The target is ArsR, a DNA-binding transcriptional repressor from Methanosarcinaceae: MKIPEKLSKDIEVIGGIDKIIKKLPDENRMVRQSQIYDALSSPLRLKILNLLSIQPLCACVIQKITKTSPSKLSYHLSVLTENNLIEGNKEATWITYNLTELGQQYVLKKL

The starting design is a 65-residue minibinder: MLSEEEFEEVAAEIFQELSNALYETIMLIRKAKRAGFSEEFVESLKRLKEKILEAIKELDKEEEQ

Predicted complex (target, then binder):
């Protein structure tokens, strides 16, 4: 493998490529983190997270505020729920959504 | 025959119940994965989730008429 001599020597000093590999985070953690970033890559989903940081809300109120169709909203709520960024609390016929601890980490600081 | 207002009230109720079912199905998928159920069983729950999303989409079409 052709690489600069200094880099090759520096790699040898730290115990070779195998040592570098052992310092990597677990592959499953990297996959999980990637999925969270995918879930956050939507302006509407970020807006939903920020709304829920202000007040827990049902889907109907979120729909009214975001002016999103029921089906589009349901999809986005499912993505956020599946990635454990939001959770529901069932009260009779309503589910009220709130942020999880994880979801709180990705709220924009603008309040 | 339902009035436009009565239709919209029924549609909102159906949407609420479909939304509840969608959430509960997502929770079932999570529970099944944590408990170590087969991929075949988990996939059957994921198909149910997708069918609920499809039903909500069809409900949107009904309200657009």
């Amino acid at each position: 493998m052709k690489i600069p001599e200094k880099l090759s020597k520096d790699i040898e000093v730290i115990g070779g490529i195998d040592k570098i590999i052992k310092k990597l985070p677990d592959e499953n953690r990297m996959v999980r983190q990637s999925q969270i970033y995918d879930a956050l890559s939507s302006p509407l989903r970020l807006k939903i997270l920020n709304l829920l940081s202000i007040q827990p809300l049902c889907a109907c109120v979120i729909q009214k505020i975001t002016k999103t169709s029921p089906s589009k909203l349901s999809y986005h709520l499912s993505v956020l729920t599946e990635n454990n960024l939001i959770e529901g609390n069932k009260e009779a016929t309503w589910i009220t959504y709130n942020l999880t601890e994880l979801g709180q980490q990705y709220v924009l600081k603008k309040l | 025959m339902l009035s436009e207002e009565e239709f919209e009230e029924v549609a909102a109720e159906i949407f609420q119940e479909l939304s509840n079912a969608l959430y509960e199905t997502i929770m079932l998928i999570r529970k099944a994965k944590r408990a170590g159920f087969s991929e075949e069983f988990v996939e059957s729950l994921k198909r149910l989730k997708e069918k609920i999303l499809e039903a909500i989409k069809e409900l949107d079409k009904e309200e657009e008429q």

The site spans a helical surface of the target, including Ala59, Pro70, Ser71, Ser74, Thr81 and Glu82, and neighbouring strands and loops that carry Gly88, Thr93, Trp94, Ile95 and Tyr97. Two binder helices lie against it. All structures and effects on binding here are computed estimates, not measurements. Each candidate is compared with the parent sequence, meaning the best design so far.

The first candidate combines Y23W and K49S. The binder's Tyr23, in helix 1, rests against the target's Thr81, Gly88, Ile95 and Tyr97 and hydrogen-bonds to the Gly88 backbone, while Lys49, in helix 2, forms a salt bridge with the target's Glu82. Applied to the parent sequence, the pair is predicted to strongly disfavor binding. No reliable bound structure emerges. The bulkier ring, the missing charge or both could be responsible.

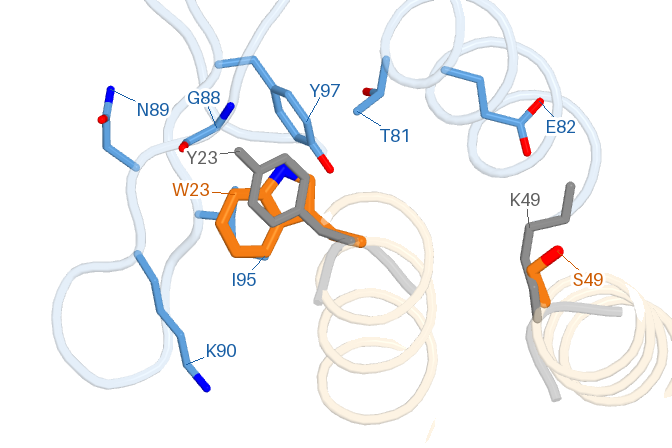
Y23W and K49S near the target's Thr81, Glu82, Gly88, Ile95 and Tyr97, with old side chains gray, new ones orange and target residues blue. In every panel, a dashed line is a polar contact in that particular model; a bond that most other predictions lack is treated as absent in the text.

Y23F removes only the hydroxyl from that same tyrosine beside the target's Gly88. In this variant, predicted recognition of the target is poorer than in the parent sequence. The binding mode becomes uncertain, which suggests that the ring needs its hydrogen bond to hold it in place.

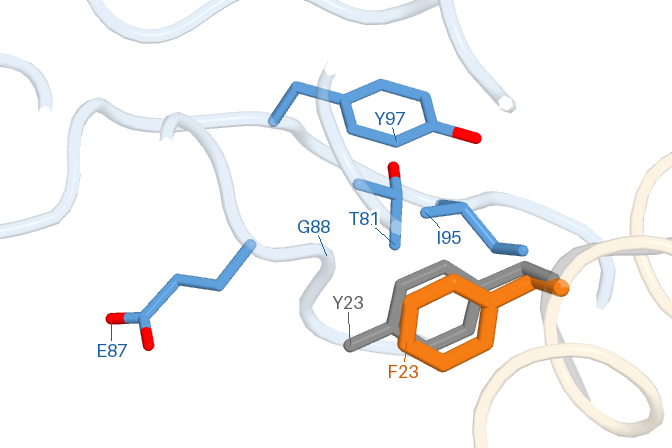
Y23F beside the target's Thr81, Gly88, Ile95 and Tyr97.

Q16L and I26R both alter helix 1, where Gln16 leans on the target's Trp94 and Ile26 on its Ser78, Thr81 and Glu82. As far as modelled binding goes, the combination is detrimental. There is no dependable structure to inspect. Arginine may be awkward in a spot that held a compact nonpolar group, but the two effects cannot be separated.

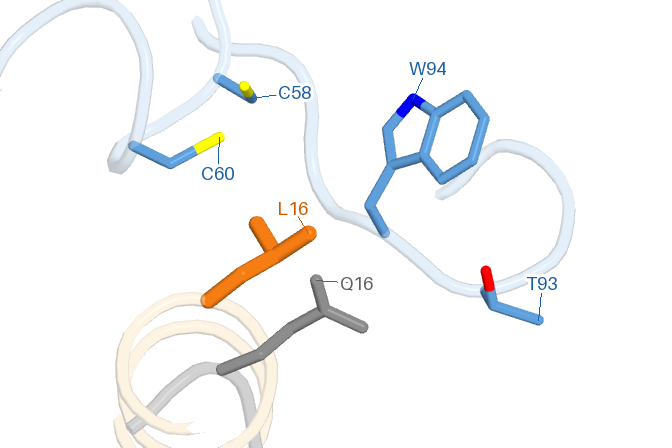
Q16L near the target's Cys58, Cys60, Thr93 and Trp94.

K57Q replaces a helix 2 lysine that only grazes the target's Ser71. With it in place, the binder is expected to bind about as well as before. Glutamine settles against Ser71, but neither this contact nor the lost charge seems to matter much. The lysine stays.

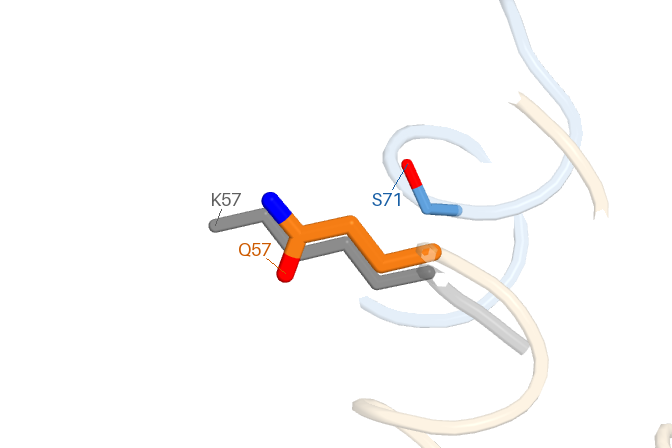
K57Q beside the target's Ser71.

Q16V returns to the glutamine lying against the target's Trp94. Applied to the parent sequence, it is predicted to be binding-neutral. Valine also touches Trp94, so a small nonpolar group apparently serves here. Gln16 is retained.

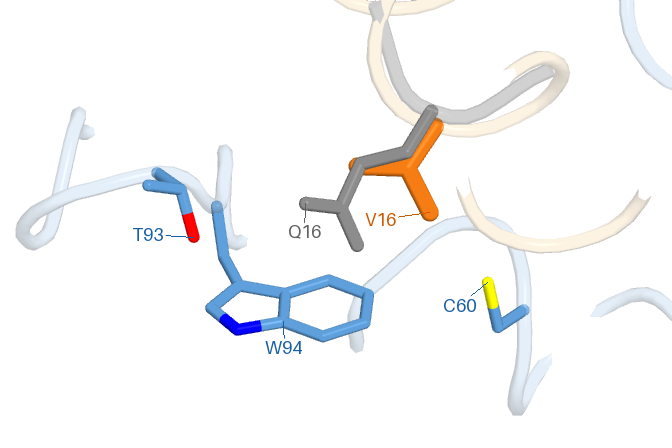
Q16V near the target's Cys60, Thr93 and Trp94.

The next candidate pairs I26M with E50A. Ile26 meets the target's Ser78, Thr81 and Glu82, whereas Glu50, in helix 2, has no lasting target contact. In this variant, computed recognition is improved over the parent sequence. Met26 touches the same residues, and Ala50 also stays clear of the target. Flexible methionine may fit the surface better, or alanine may steady its helix; the contacts do not say which. Both substitutions are carried forward.

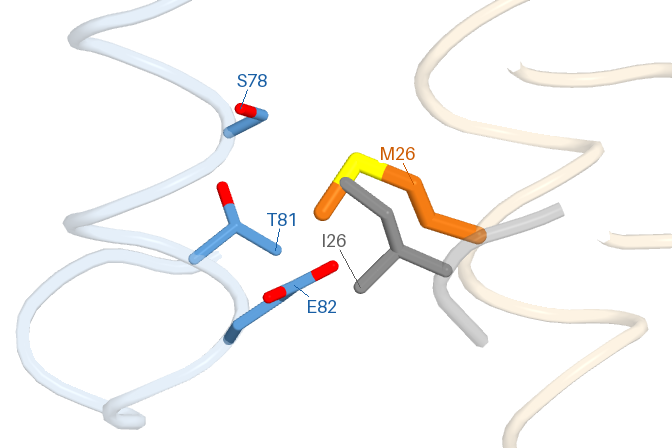
I26M against the target's Ser78, Thr81 and Glu82.

Y23Q puts a flexible amide in place of the tyrosine, which now touches the target's Glu87 as well as its earlier partners. For predicted binding, this is highly detrimental. The model finds no convincing placement for the binder. Glutamine can hydrogen-bond, but probably cannot replace the ring's broad packing surface.

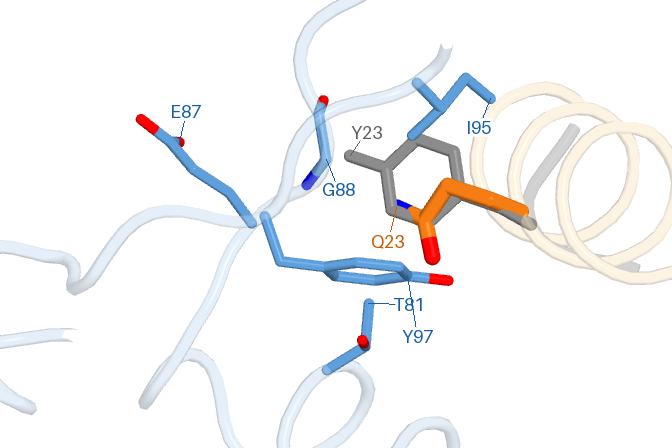
Y23Q among the target's Thr81, Glu87, Gly88, Ile95 and Tyr97.

F15I changes a helix 1 phenylalanine nestled among the target's Ala59, Cys60, Gln63 and Pro70. With this substitution, the binder is expected to bind much worse. Again the complex is poorly defined. Isoleucine is hydrophobic too, but being shorter and branched near the backbone, it likely cannot fill the same space.

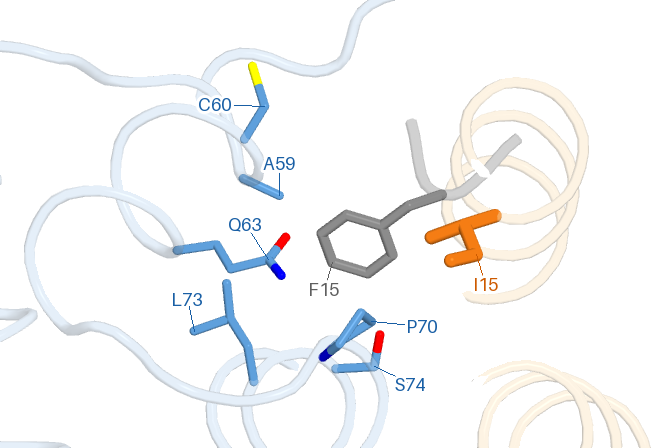
F15I among the target's Ala59, Cys60, Gln63 and Pro70.

L53F enlarges a helix 2 leucine that rests on the target's Ser74. Applied to the parent sequence, it is predicted to favor binding. The ring reaches Ser71 and Tyr75 as well as Ser74, and this wider coverage is the likely reason. Elsewhere, the binder's Gln16 gains a hydrogen bond to the target's Cys60 backbone, Glu24 meets the target's Ile95 and Leu59 its Pro70, while Leu22 eases away from its Ser74. Phe53 joins the parent sequence.

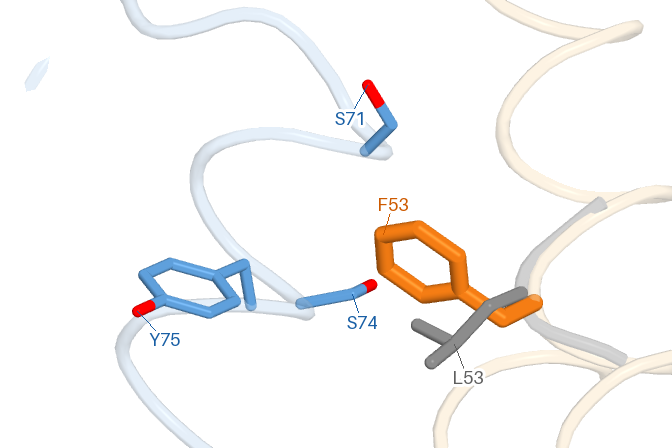
L53F against the target's Ser71, Ser74 and Tyr75.

D60S shortens a helix 2 aspartate that hydrogen-bonds to both the backbone and the side chain of the target's Ser71. In this variant, modelled recognition is poorer than in the parent sequence. Serine keeps the backbone bond and touches the target's Pro70, but the side-chain bond disappears, as does the contact of the binder's Leu59 with Pro70. A carboxylate seems better able to engage both parts of Ser71 at once.

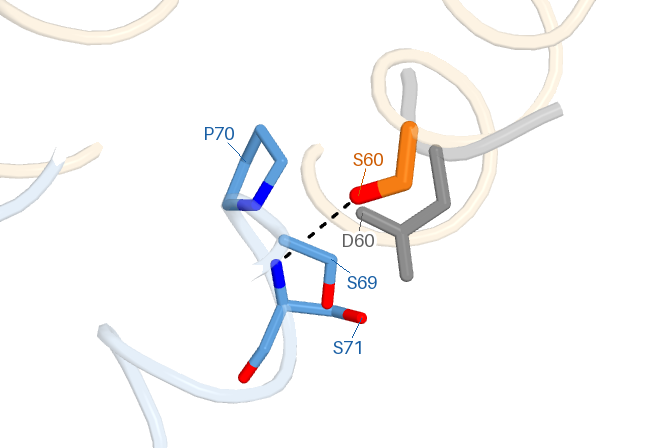
D60S near the target's Ser69, Pro70 and Ser71.

N20D adds a negative charge in helix 1, where Asn20 hydrogen-bonds to the target's Thr93 backbone and lies against Ile95. As far as predicted binding goes, it is beneficial. Asp20 bonds to the Ile95 backbone instead, presumably accepting from its NH. The binder's Glu17 also gains a hydrogen bond to the target's Trp94, and Gln16 one to the Ala59 backbone, so the helix may be better seated against the loop. Asp20 is kept.

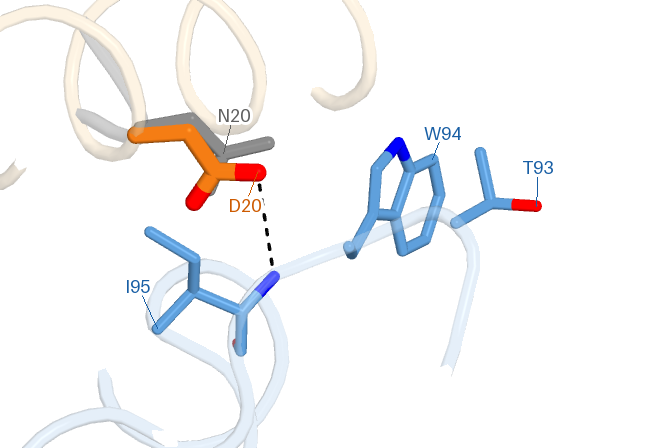
N20D beside the target's Thr93, Trp94 and Ile95.

D20S and Y23H together change the residues bonded to the target's Ile95 and Gly88 backbones, respectively. With both in place, the binder is expected to bind far worse. Ser20 only brushes the loop, and His23 keeps the Gly88 bond but no longer reaches the target's Thr81 or Glu87. The bonds recently gained by the binder's Gln16 and Glu17 vanish too. Either substitution could contribute, but preserving the Gly88 bond is evidently not enough.

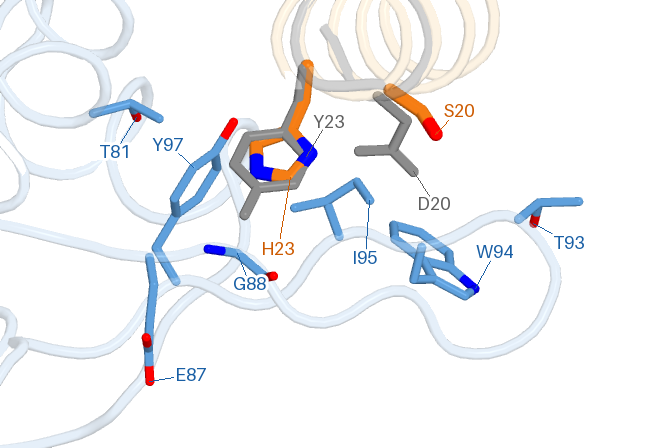
D20S and Y23H near the target's Thr81, Gly88, Thr93, Ile95 and Tyr97.

L22I and K57E alter a helix 1 leucine that skims the target's Ser74 and Ser78, and the lysine that now rests on its Ser71. Applied to the parent sequence, the pair is predicted to be binding-neutral. Ile22 remains marginal, Glu57 hardly reaches Ser71, and the binder's Glu63 leaves the target's Pro70. These contacts appear peripheral, and neither substitution is adopted.

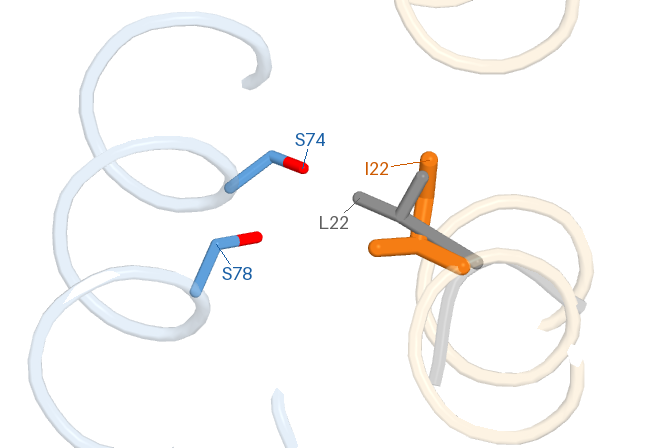
L22I near the target's Ser74 and Ser78.

E63M replaces that helix 2 glutamate beside the target's Pro70. In this variant, computed recognition roughly equals that of the parent sequence. Methionine also touches Pro70, while the binder's Leu59 loses contact with it and Arg30 gains a hydrogen bond to the target's Asn84. A nonpolar group seems to add little at this edge, and Glu63 stays.

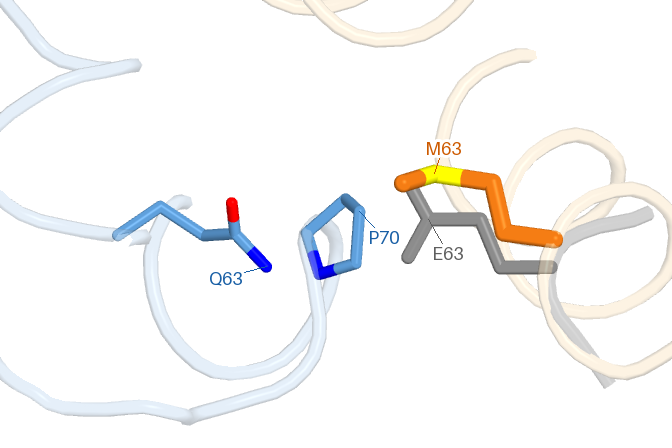
E63M near the target's Gln63 and Pro70.

E17F puts an aromatic ring where a helix 1 glutamate hydrogen-bonds to the target's Trp94. In terms of modelled binding, it is detrimental. Phe17 makes no stable target contact, and the binder's Gln16 loses its bond to the target's Ala59 backbone. The likely cost is giving up an acceptor for the indole NH without gaining any ring stacking.

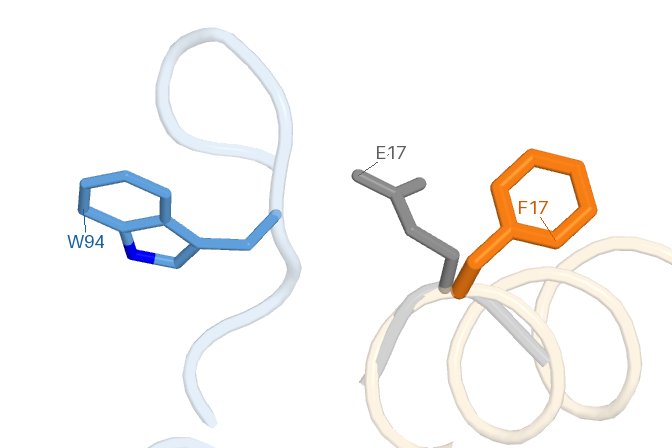
E17F beside the target's Trp94.

E17D and Y23V shorten both the glutamate bonded to the target's Trp94 and the tyrosine bonded to its Gly88. With these in place, the binder is expected to bind much worse. Asp17 falls out of contact, and Val23 touches only the target's Ile95 and Tyr97, although the binder's Met27 now meets Gly88. Both new side chains seem too short, though their shares of the loss are unknown.

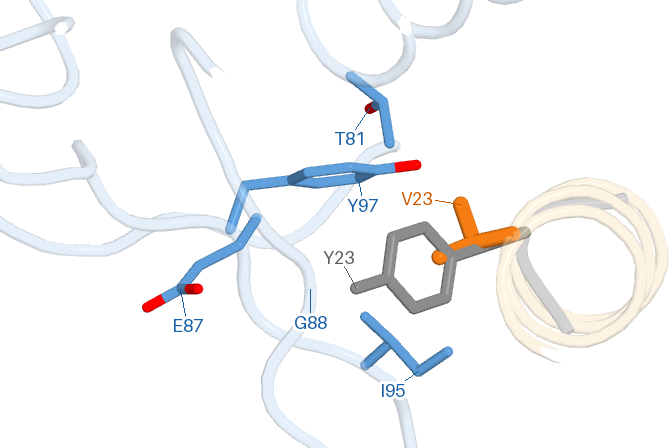
Y23V among the target's Thr81, Gly88, Ile95 and Tyr97.

The best design carries N20D, I26M, E50A and L53F, and is predicted to bind far better than the starting design, with a confidently modelled interface: MLSEEEFEEVAAEIFQELSDALYETMMLIRKAKRAGFSEEFVESLKRLKAKIFEAIKELDKEEEQ

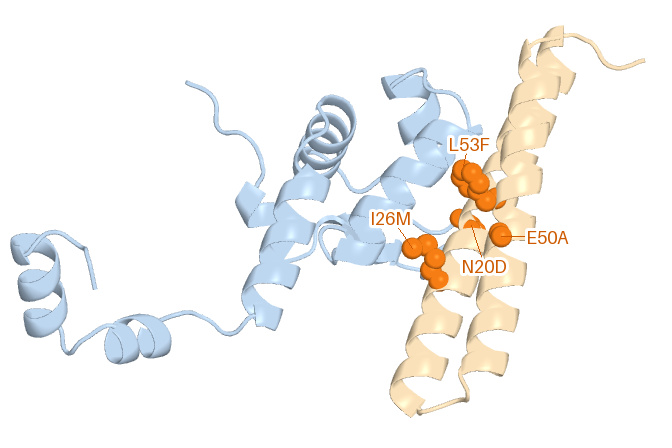
The final complex, with the target pale blue, the binder pale orange and side chains that differ from the start as orange spheres.

Against this target, the predictions favor three aromatic anchors on the binder. Phe15 fills the patch around the target's Ala59 and Pro70, Tyr23 combines broad packing with a hydrogen bond to its Gly88 backbone, and Phe53 covers its Ser71, Ser74 and Tyr75. They also favor well-placed carboxylates: Asp20 for the target's Ile95 backbone, Glu17 for its Trp94 and Asp60 for its Ser71.

Methionine at binder position 26 and alanine at 50 are favored as a pair. The binder's Lys49 and Glu24 form modelled salt bridges with the target's Glu82 and Lys90, though neither is tested alone. Binder positions 16, 22, 57 and 63 tolerate some variation, with little predicted gain. The changes to avoid are shrinking Phe15, trading the carboxylates for groups that cannot keep their hydrogen bonds, and replacing Tyr23, since every candidate lacking it is predicted to bind worse.